# Tuning an antibody Fv against an archaeal DUF2249 protein

A histidine set between two prolines marks the site on this target, a DUF2249 domain-containing protein from Archaea. Around it lie more prolines, exposed methionines and a few charged side chains. The complexes described here are computer models, and every binding outcome is a prediction drawn from them, with nothing measured.

Target sequence: MERLDVRGLPHPERPPLVMKKLQEHGELELIVEVEPKPLMAMLKEKGYVCESKFDGEKWIVRIRRA

Starting Fv: VH: QVQLQQSGPELVRPGVSVKISCKGSGYNAKYSDSHWVKQSHAESLEWIGVIIPSNGKTNYNQKFKDKATMTVDISSSTAYLELARLTSEDSAIYYCARYDPDDPSSVYWGQGTLVTVSS VL: DIVMTQTPKFLLVSAGDKVTITCKASQSIIFALTWYQQKPGQSPKLLIYYTDYRATGVPDRFTGSGYGTDFTFTISTVQAEDLAVYFCQQQFRSPYTFGGGTKVEIK

Predicted complex (target, then binder):
């Protein structure tokens, strides 16, 4: 699964980069500082399934086509 | 309620520097990006740059890289914009804007800081 | 830099009219377009993010559409309180450039 760590990227750049990677690979493991609920909601509207978990340090979001 | 409070207006002579502050209240600014925008007139907005408080990294519009310096004080939730060697072309309203890391639909703008450079 | 070409520069309309504003990007920004409203004497206010999502509290008369390079912002039935300058901004790649603005006046 393609892995993308966006911690430290400016927030406006994160959704376009995530969509670009999803278009290229069909699935993605995303690493962020804070659970990205609005991005997950947008992805669900676009036909993706998102699963998030906190590992004690960071949020990991697994994204795939429904 | 989340608010960004900018420092007051500046009237300065050419050649000096000014430092504008932008203090956030009502939310955790630890992960909020701080952006700066110049408004020269009603129909002219220019993005100056962004500073990411978690690692202090900056990304400047190349047009402003020799003019502007951005810093942040995480403990006080305050971002700063320093403008060097001012000329009349630097007279503008300067805004800070912050993006909420929990909700990218939540963008907060300061009230603006008027900088007037007398000729 | 990504150039945002915003048209028209000025609109004089009557209350109840439909307002349409366009932004064209010099290269694809996919959906990374934001619309702001700036009323006289005020800071910019977020209306639309990700091309077509309304920010919290924004009336449904404000809509956006587009993808790639061509984007449209619409006020379905303009009201007197909508007198403002409207800006698009791309947030796809730094520098995050703005359109030149559209001044909307109500006669």
């Amino acid at each position: 699964m393609e892995r993308l760590d966006v911690r430290g990227l400016p927030h406006p750049e994160r959704p376009p980069l995530v969509m670009k990677k999803l278009q290229e690979h069909g699935e993605l493991e995303l690493i962020v500082e804070v659970e990205p609920k609005p991005l997950m909601a947008m992805l669900k509207e676009k036909g993706y399934v998102c699963e998030s978990k906190f590992d004690g340090e960071k949020w990991i979001v697994r994204i795939r086509r429904a | 309620q989340v608010q960004l409070q900018q420092s007051g207006p500046e009237l300065v002579r050419p050649g000096v520097s000014v430092k504008i502050s932008c203090k956030g209240s009502g939310y955790n600014a630890k992960y909020s990006d701080s952006h700066w925008v110049k408004q020269s007139h009603a129909e002219s907005l220019e993005w100056i740059g962004v500073i990411i408080p978690s690692n202090g990294k900056t990304n400047y519009n190349q047009k402003f890289k020799d003019k502007a310096t951005m810093t942040v004080d995480i403990s006080s939730s305050t971002a700063y914009l320093e403008l060097a060697r001012l000329t009349s072309e630097d007279s503008a309203i300067y805004y800070c804007a912050r993006y909420d890391p929990d909700d990218p639909s939540s963008v907060y703008w300061g009230q603006g800081t008027l900088v007037t450079v007398s000729s | 830099d990504i150039v945002m070409t915003q048209t028209p520069k000025f609109l004089l309309v009557s209350a109840g009219d439909k307002v349409t504003i366009t932004c064209k990007a010099s290269q694809s920004i996919i959906f990374a377009l934001t619309w702001y409203q700036q009323k006289p004497g005020q800071s910019p206010k977020l209306l639309i993010y990700y091309t077509d999502y309304r920010a919290t509290g924004v009336p449904d008369r404000f809509t956006g559409s587009g993808y790639g390079t061509d984007f449209t912002f619409t006020i379905s039935t303009v009201q007197a309180e909508d007198l403002a300058v409207y800006f698009c901004q791309q947030q796809f790649r730094s520098p995050y450039t703005f359109g030149g603005g559209t001044k909307v006046e109500i006669k």

HC and LC denote the binder's heavy and light chains, and numbering runs sequentially along each chain, not by an antibody scheme. Each variant is built on the best design so far and compared with it.

## 1. LC I30V

With LC I30V, predicted binding is weaker. LC Ile30, in CDR-L1, rests against target Pro16, and valine keeps its branched shape but is one carbon shorter. The variant has no reliable modeled placement, so lost reach toward the proline is only a plausible explanation. The starting design stays.

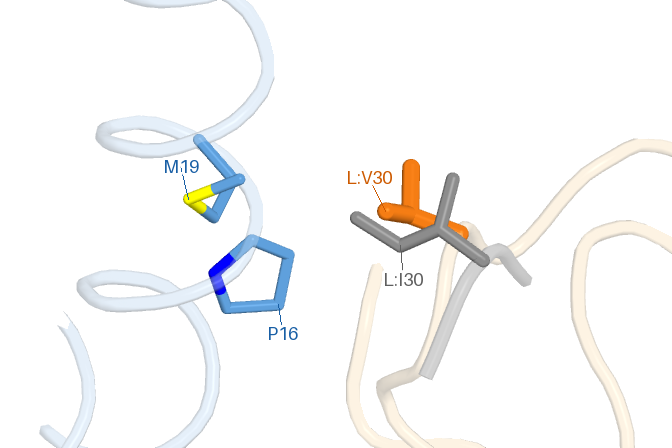
LC I30V beside target Pro16 and Met19, with the old side chain in gray, the new one in orange and target residues in blue. Only one of the repeated predictions is pictured each time, with dashes for its possible hydrogen bonds; some don't hold up in repeat predictions, and the text doesn't count them.

## 2. HC P101D, LC F31T/F92N

This variant combines HC P101D with LC F31T/F92N, and predicted binding weakens. Originally, HC Pro101 meets target His11, LC Phe31 covers target Pro15, Met19 and Met42, and LC Phe92 touches target Pro16. All three replacements are polar and probably suit this largely nonpolar surface less well. The new complex is too uncertain to single one out.

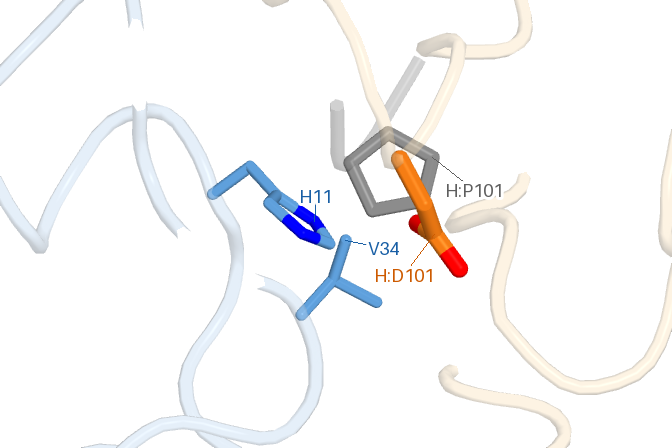
HC P101D with target His11 and Val34.

## 3. HC D33M, LC F92A/Y96K

Predicted binding is weaker for HC D33M with LC F92A/Y96K. HC Asp33, in CDR-H1, hydrogen-bonds to the backbone and side chain of target His11, a role methionine is poorly equipped to fill. Alanine removes the LC ring beside target Pro16, and lysine replaces LC Tyr96, which hydrogen-bonds to target Glu13. Lysine could in principle pair with that glutamate, but no dependable arrangement emerges to show it.

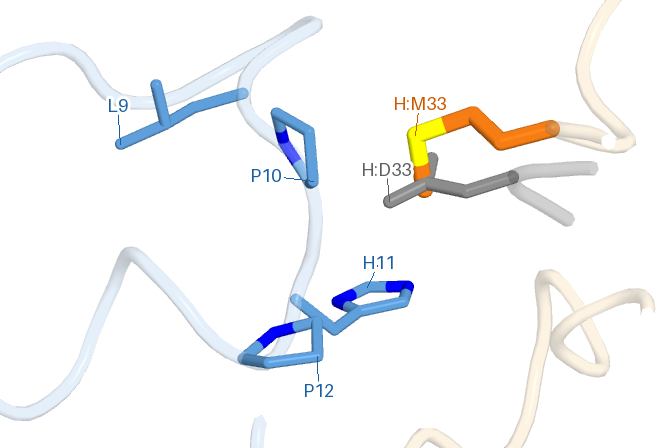
HC D33M with target Leu9, Pro10, His11 and Pro12.

## 4. HC D33I, LC F31G/S94A

HC D33I together with LC F31G/S94A gives weaker predicted binding. Isoleucine offers no side-chain hydrogen bonds to target His11, and glycine strips away the ring covering target Pro15, Met19 and Met42. LC Ser94 only grazes target Glu13, so the first two changes look more costly, although the model cannot place this variant with confidence.

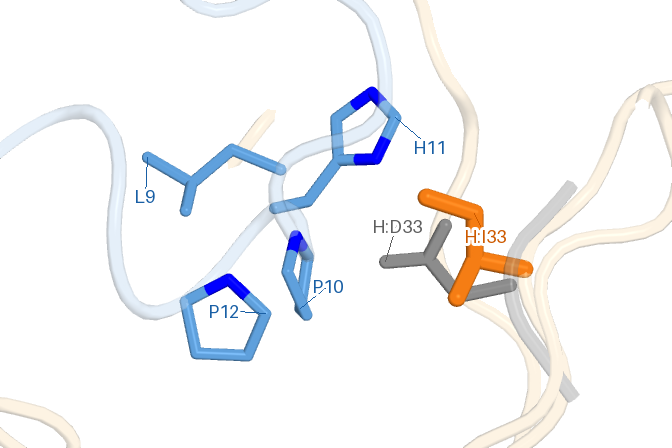
HC D33I with target Leu9, Pro10, His11 and Pro12.

## 5. HC P101L

HC P101L leaves predicted binding about the same. Leucine at this CDR-H3 position lies against target His11 just as proline does, suggesting that either nonpolar side chain serves. Elsewhere, HC Asp33 loses its packing with target His11 and HC Ile52 loses touch with target Leu9, at no evident net cost. The starting design is kept.

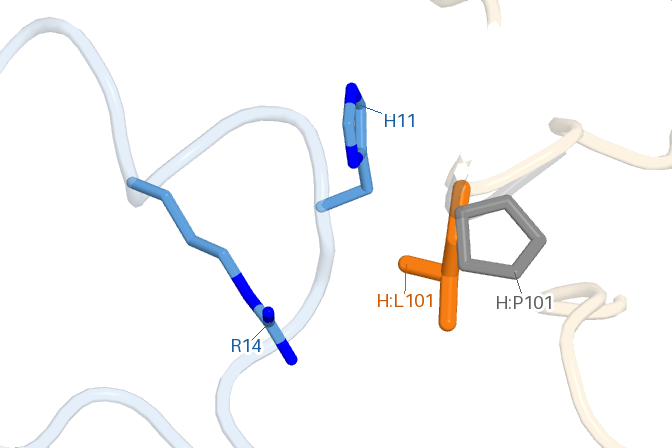
HC P101L with target His11 and Arg14.

## 6. HC S54Y

Predicted binding is stronger with HC S54Y. Serine at this CDR-H2 position makes no consistent contact, whereas tyrosine reaches target Arg7 and Glu33. Neighboring HC Asn55 also gains a hydrogen bond to the backbone of target Gly8, while HC Val50 and Ile52 give up contacts with target Pro10 and Leu9, respectively. The benefit may come from the added surface or from this resettling of the loop. This becomes the best design so far.

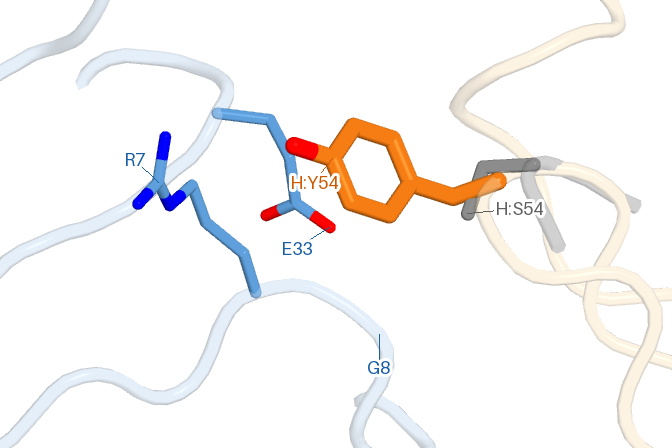
HC S54Y with target Arg7, Gly8 and Glu33.

## 7. HC D33L, LC I30L/S94G/Y96F

For HC D33L with LC I30L/S94G/Y96F, predicted binding is much weaker. The changes remove the side chains or groups that hydrogen-bond to target His11 (HC Asp33) and Glu13 (the LC Tyr96 hydroxyl). They also reshape the contact with target Pro16 and may loosen CDR-L3. No trustworthy complex is available, but this is the third weaker variant with a nonpolar residue at HC 33, which casts suspicion on that position.

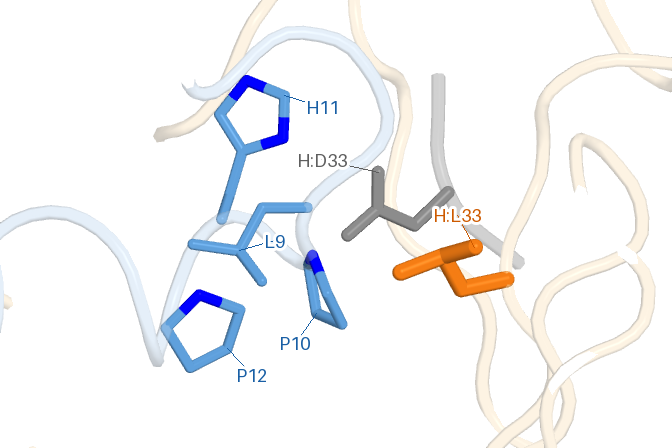
HC D33L with target Leu9, Pro10, His11 and Pro12.

## 8. HC H35F, LC F31I/Y53P/F92G

Combining HC H35F with LC F31I/Y53P/F92G weakens predicted binding. Phenylalanine enlarges the HC side chain next to target Pro12. The LC loses three aromatic rings: Phe31 over the target's proline and methionine patch, Phe92 at target Pro16, and Tyr53, which touches target Met42 and hydrogen-bonds to Glu45. Proline and glycine could also disturb their loops. The variant's placement is unresolved, and so is the cause.

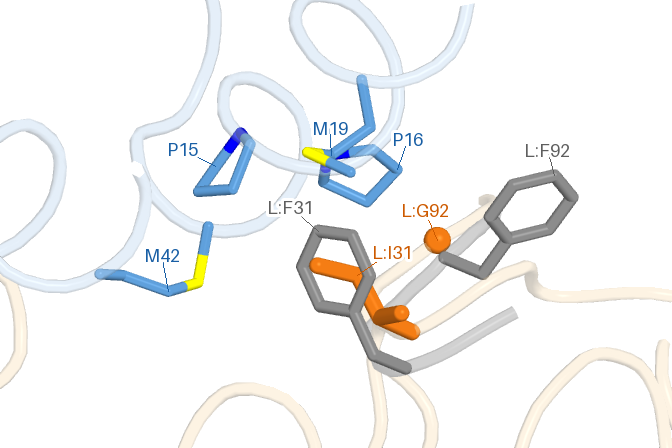
LC F31I/F92G with target Pro15, Pro16, Met19 and Met42.

## 9. LC I30L/Y53R/Q91V/S94T

LC I30L/Y53R/Q91V/S94T makes predicted binding much stronger. LC Arg53, in CDR-L2, stays against target Met42 and forms a salt bridge with Glu45 where tyrosine made a hydrogen bond. LC Val91, in CDR-L3, replaces a polar glutamine with a compact hydrocarbon against target Pro12, a sensible match for a proline ring. LC Leu30 keeps the target Pro16 contact, and LC Thr94 still only brushes target Glu13.

Nearby, LC Tyr50 gains a hydrogen bond to the target Pro12 backbone and LC Tyr96 gains contact with target Pro10 and Pro12, while the HC Asn55 hydrogen bond disappears. The LC seems to sit more snugly around Pro12, though no single change can claim the gain. All four are carried forward.

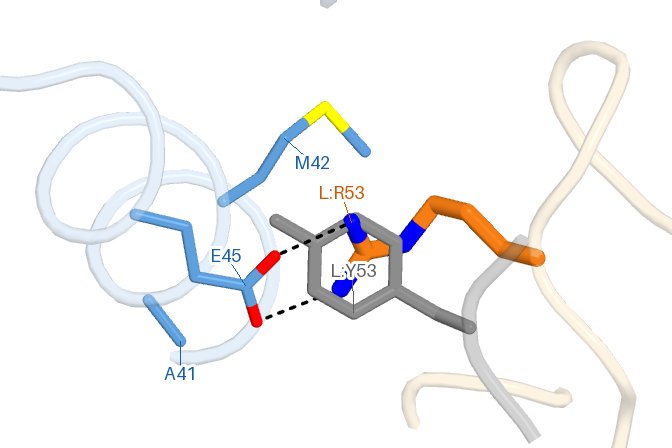
LC Y53R with target Ala41, Met42 and Glu45.

## 10. LC Y50K/F92R/Y96R

With LC Y50K/F92R/Y96R, predicted binding is far weaker. LC Tyr50 spans target Pro15, Pro16 and Met42 while bonding to the Pro12 backbone, and LC Tyr96 covers target Pro10, Pro12 and Glu13. LC Phe92 is by now marginal. Flexible, positive side chains probably replace these rings poorly, even with target Glu13 nearby, but their contacts cannot be modeled reliably.

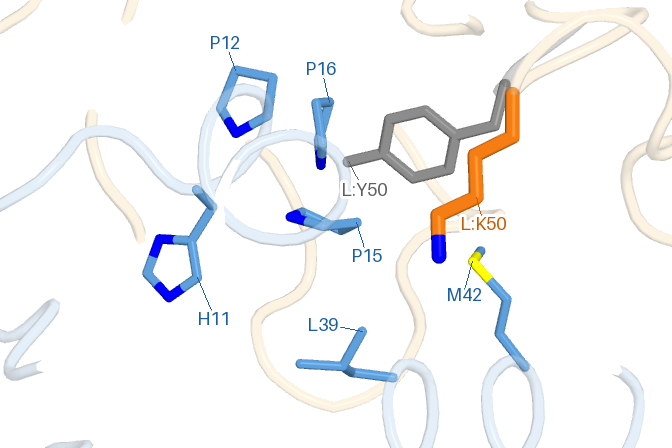
LC Y50K, with the variant laid onto the earlier design's pose, beside target His11, Pro12, Pro15, Pro16, Leu39 and Met42.

## 11. HC Y54K/P101S, LC A32F

HC Y54K/P101S plus LC A32F yields much weaker predicted binding. LC Ala32 already touches target Pro16, so phenylalanine may not have room. Lysine brings a positive charge to the position facing target Arg7 and Glu33, and serine reduces the nonpolar surface at target His11. Without a settled complex, these explanations remain conjecture.

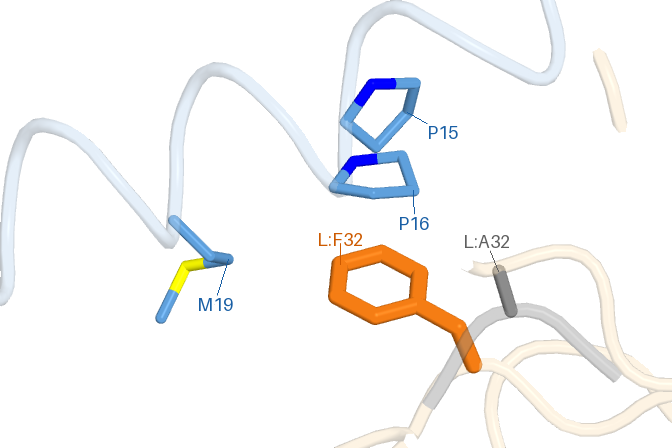
LC A32F with target Pro15, Pro16 and Met19.

## 12. HC H35S/I52V, LC F92V

Predicted binding grows stronger with HC H35S/I52V and LC F92V. Each side chain shrinks. HC Ser35 gives up the histidine's contact with target Pro12, and HC Val52 keeps target Gly8 and Pro10 but no longer reaches Leu9. LC Val92, like phenylalanine, only skims target Glu13 and Pro16. HC Val50 regains target Pro10, so trimming may ease the fit, though the contacts do not fully explain the gain. This is now the best design so far.

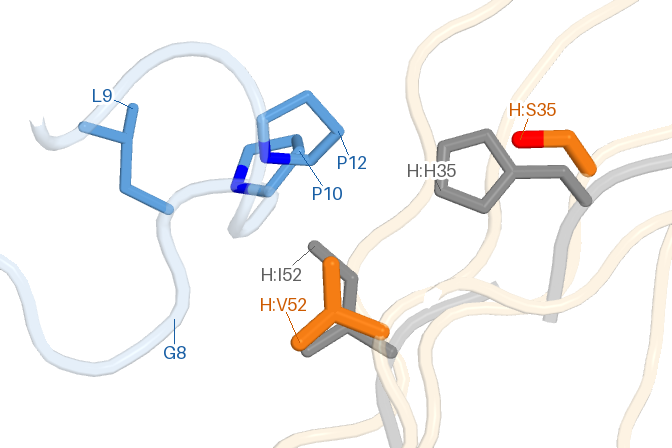
HC H35S/I52V with target Gly8, Leu9, Pro10 and Pro12.

## 13. HC V52I/Y54S, LC R53Y/V91Q

HC V52I/Y54S with LC R53Y/V91Q restores four starting residues, and predicted binding is much weaker. HC Ser54 loses target Arg7 and only grazes Gly8 and Glu33. LC Tyr53 trades the salt bridge with target Glu45 for a hydrogen bond, and LC Gln91 returns an amide to target Pro12. HC Ile52 recovers target Leu9, which is evidently not enough to compensate. At least some of the four earlier changes appear to matter.

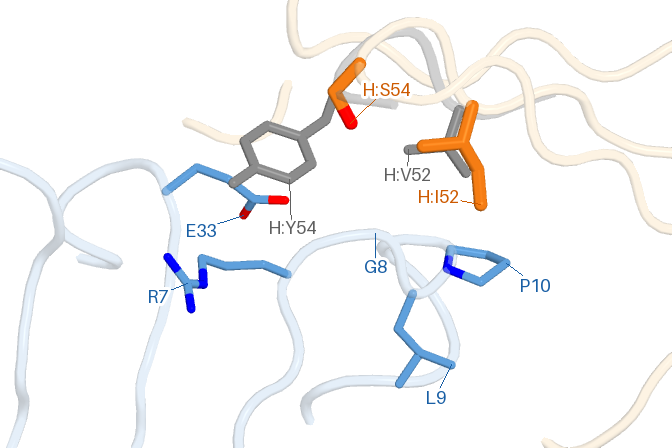
HC V52I/Y54S with target Arg7, Gly8, Leu9, Pro10 and Glu33.

## 14. LC Y96F

Predicted binding is essentially unchanged by LC Y96F. Phenylalanine loses the hydrogen bond to target Glu13, but its ring lies against target Pro10, Pro12 and Glu13. The hydroxyl therefore seems dispensable when the ring remains, making this change an unlikely sole cause of the loss in variant 7. Tyrosine stays.

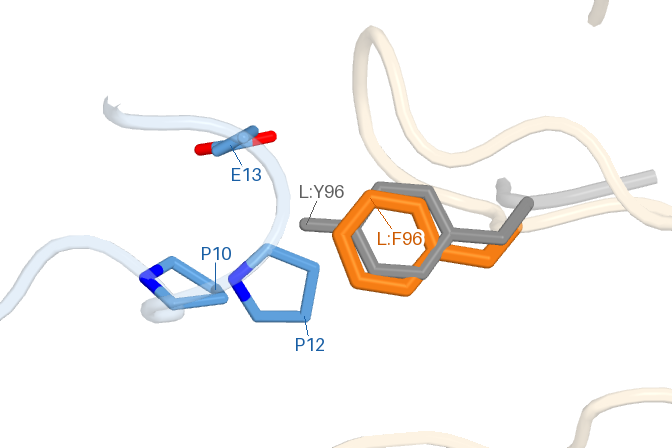
LC Y96F with target Pro10, Pro12 and Glu13.

## 15. LC R53Y

On its own, LC R53Y makes little difference to predicted binding. Tyrosine touches target Met42 as arginine does, and a hydrogen bond to target Glu45 stands in for the salt bridge. Either pairing apparently suffices, so the salt bridge alone is unlikely to explain variants 9 and 13. Arginine is retained.

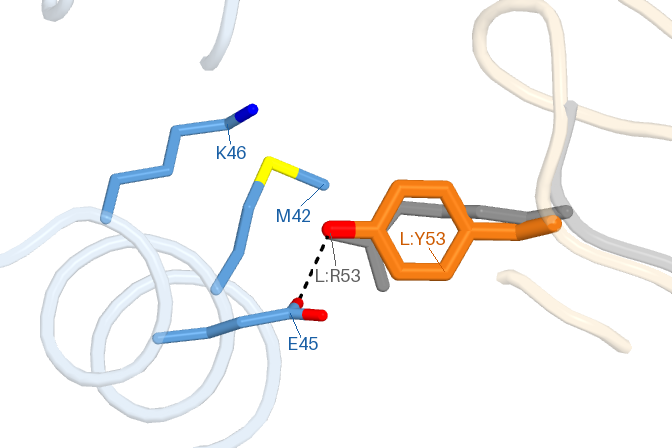
LC R53Y with target Met42, Glu45 and Lys46.

## 16. HC Y99D, LC R53I/R93Y/Y96F

The combination of HC Y99D and LC R53I/R93Y/Y96F has far weaker predicted binding. Aspartate replaces the CDR-H3 ring lying against target His11 and Pro12, and isoleucine has no polar group for target Glu45. LC Arg93 makes only glancing contact with target Glu13, and LC Y96F is tolerated alone. That points toward the first two changes, tentatively, since the modeled placement is unreliable.

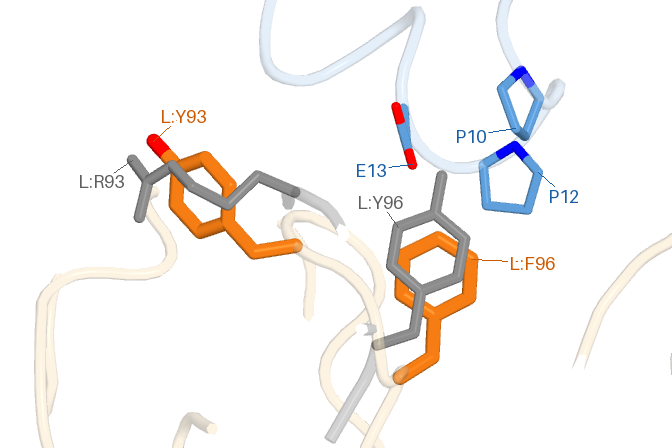
LC R93Y/Y96F with target Pro10, Pro12 and Glu13.

## 17. HC Y54D

With HC Y54D, predicted binding stays about level. Aspartate gives up tyrosine's packing with target Arg7 and Glu33 and puts a negative charge near Glu33, which would ordinarily be unfavorable. The contacts do not explain this tolerance. Although tyrosine improves on serine in variant 6, an aromatic ring does not seem required in the present design. Tyrosine is kept.

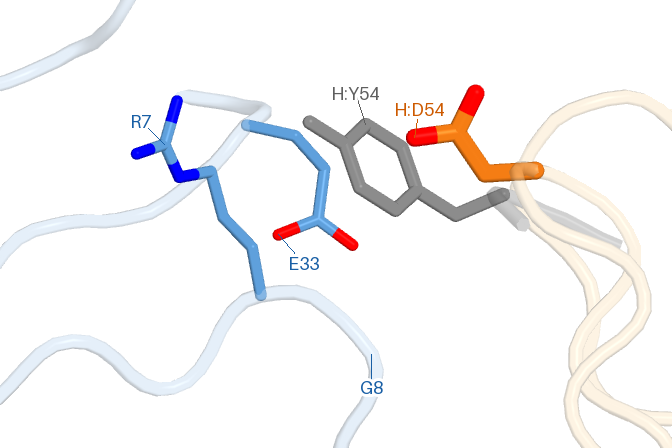
HC Y54D with target Arg7, Gly8 and Glu33.

## 18. LC Y50L

LC Y50L makes predicted binding much weaker. Leucine still meets target Pro15, Pro16 and Met42, but the hydrogen bond to the target Pro12 backbone is gone. A new contact between HC Asp103 and target Pro38 does not make up for it. This CDR-L2 position seems to need tyrosine's precisely placed hydroxyl, its broad ring or both, consistent with the lysine in variant 10. The change is not kept.

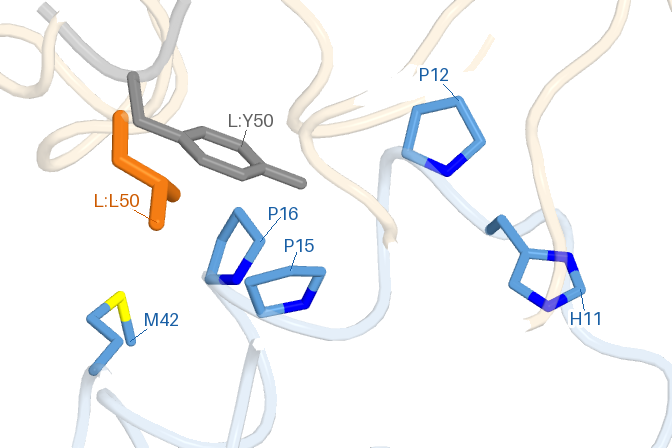
LC Y50L with target His11, Pro12, Pro15, Pro16 and Met42.

## The resulting design

The best design overall is variant 12, carrying HC H35S/I52V/S54Y and LC I30L/Y53R/Q91V/F92V/S94T. Its predicted binding is much stronger than that of the starting Fv, and its interface is modeled with confidence.

Final Fv: VH: QVQLQQSGPELVRPGVSVKISCKGSGYNAKYSDSSWVKQSHAESLEWIGVIVPYNGKTNYNQKFKDKATMTVDISSSTAYLELARLTSEDSAIYYCARYDPDDPSSVYWGQGTLVTVSS VL: DIVMTQTPKFLLVSAGDKVTITCKASQSILFALTWYQQKPGQSPKLLIYYTDRRATGVPDRFTGSGYGTDFTFTISTVQAEDLAVYFCQQVVRTPYTFGGGTKVEIK

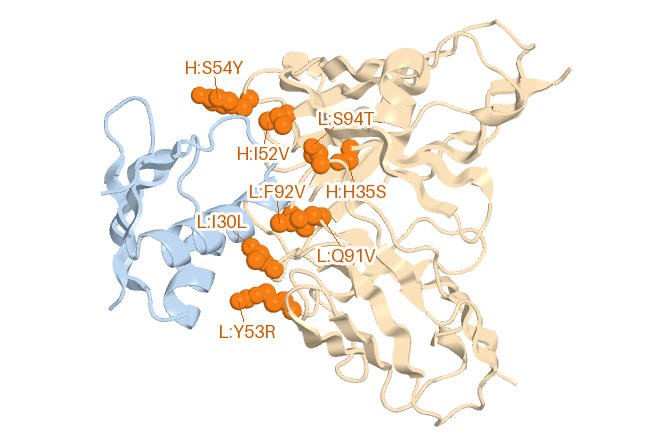
The whole final complex, with the target in pale blue, the binder in pale orange and side chains that differ from the start as orange spheres.

## What this target wants

The predictions favor close nonpolar cover of the target's prolines, together with a few well-placed hydrogen bonds. The clearest preference is tyrosine at LC 50, spanning target Pro15, Pro16 and Met42 and bonding to the Pro12 backbone. They also favor keeping HC Asp33 at target His11, HC Tyr99 at His11 and Pro12, and LC Phe31 at Pro15, Pro16 and Met19, although these are only ever replaced alongside other changes.

Compact aliphatic residues complete the favored fit: HC Val50 and Val52 at target Pro10, LC Val91 at Pro12, and LC Leu30 and Ala32 at Pro16. Other positions allow a choice. LC 53 takes arginine or tyrosine to engage target Met42 and Glu45, LC 96 takes tyrosine or phenylalanine, and HC 101 takes proline or leucine. At HC 54, tyrosine is favored over serine, with aspartate doing about as well as tyrosine.

The predictions disfavor leucine at LC 50 and valine in place of isoleucine at LC 30. Less directly, they argue against nonpolar residues at HC 33, bulk at LC 32, and charged or small side chains in place of the central aromatic rings.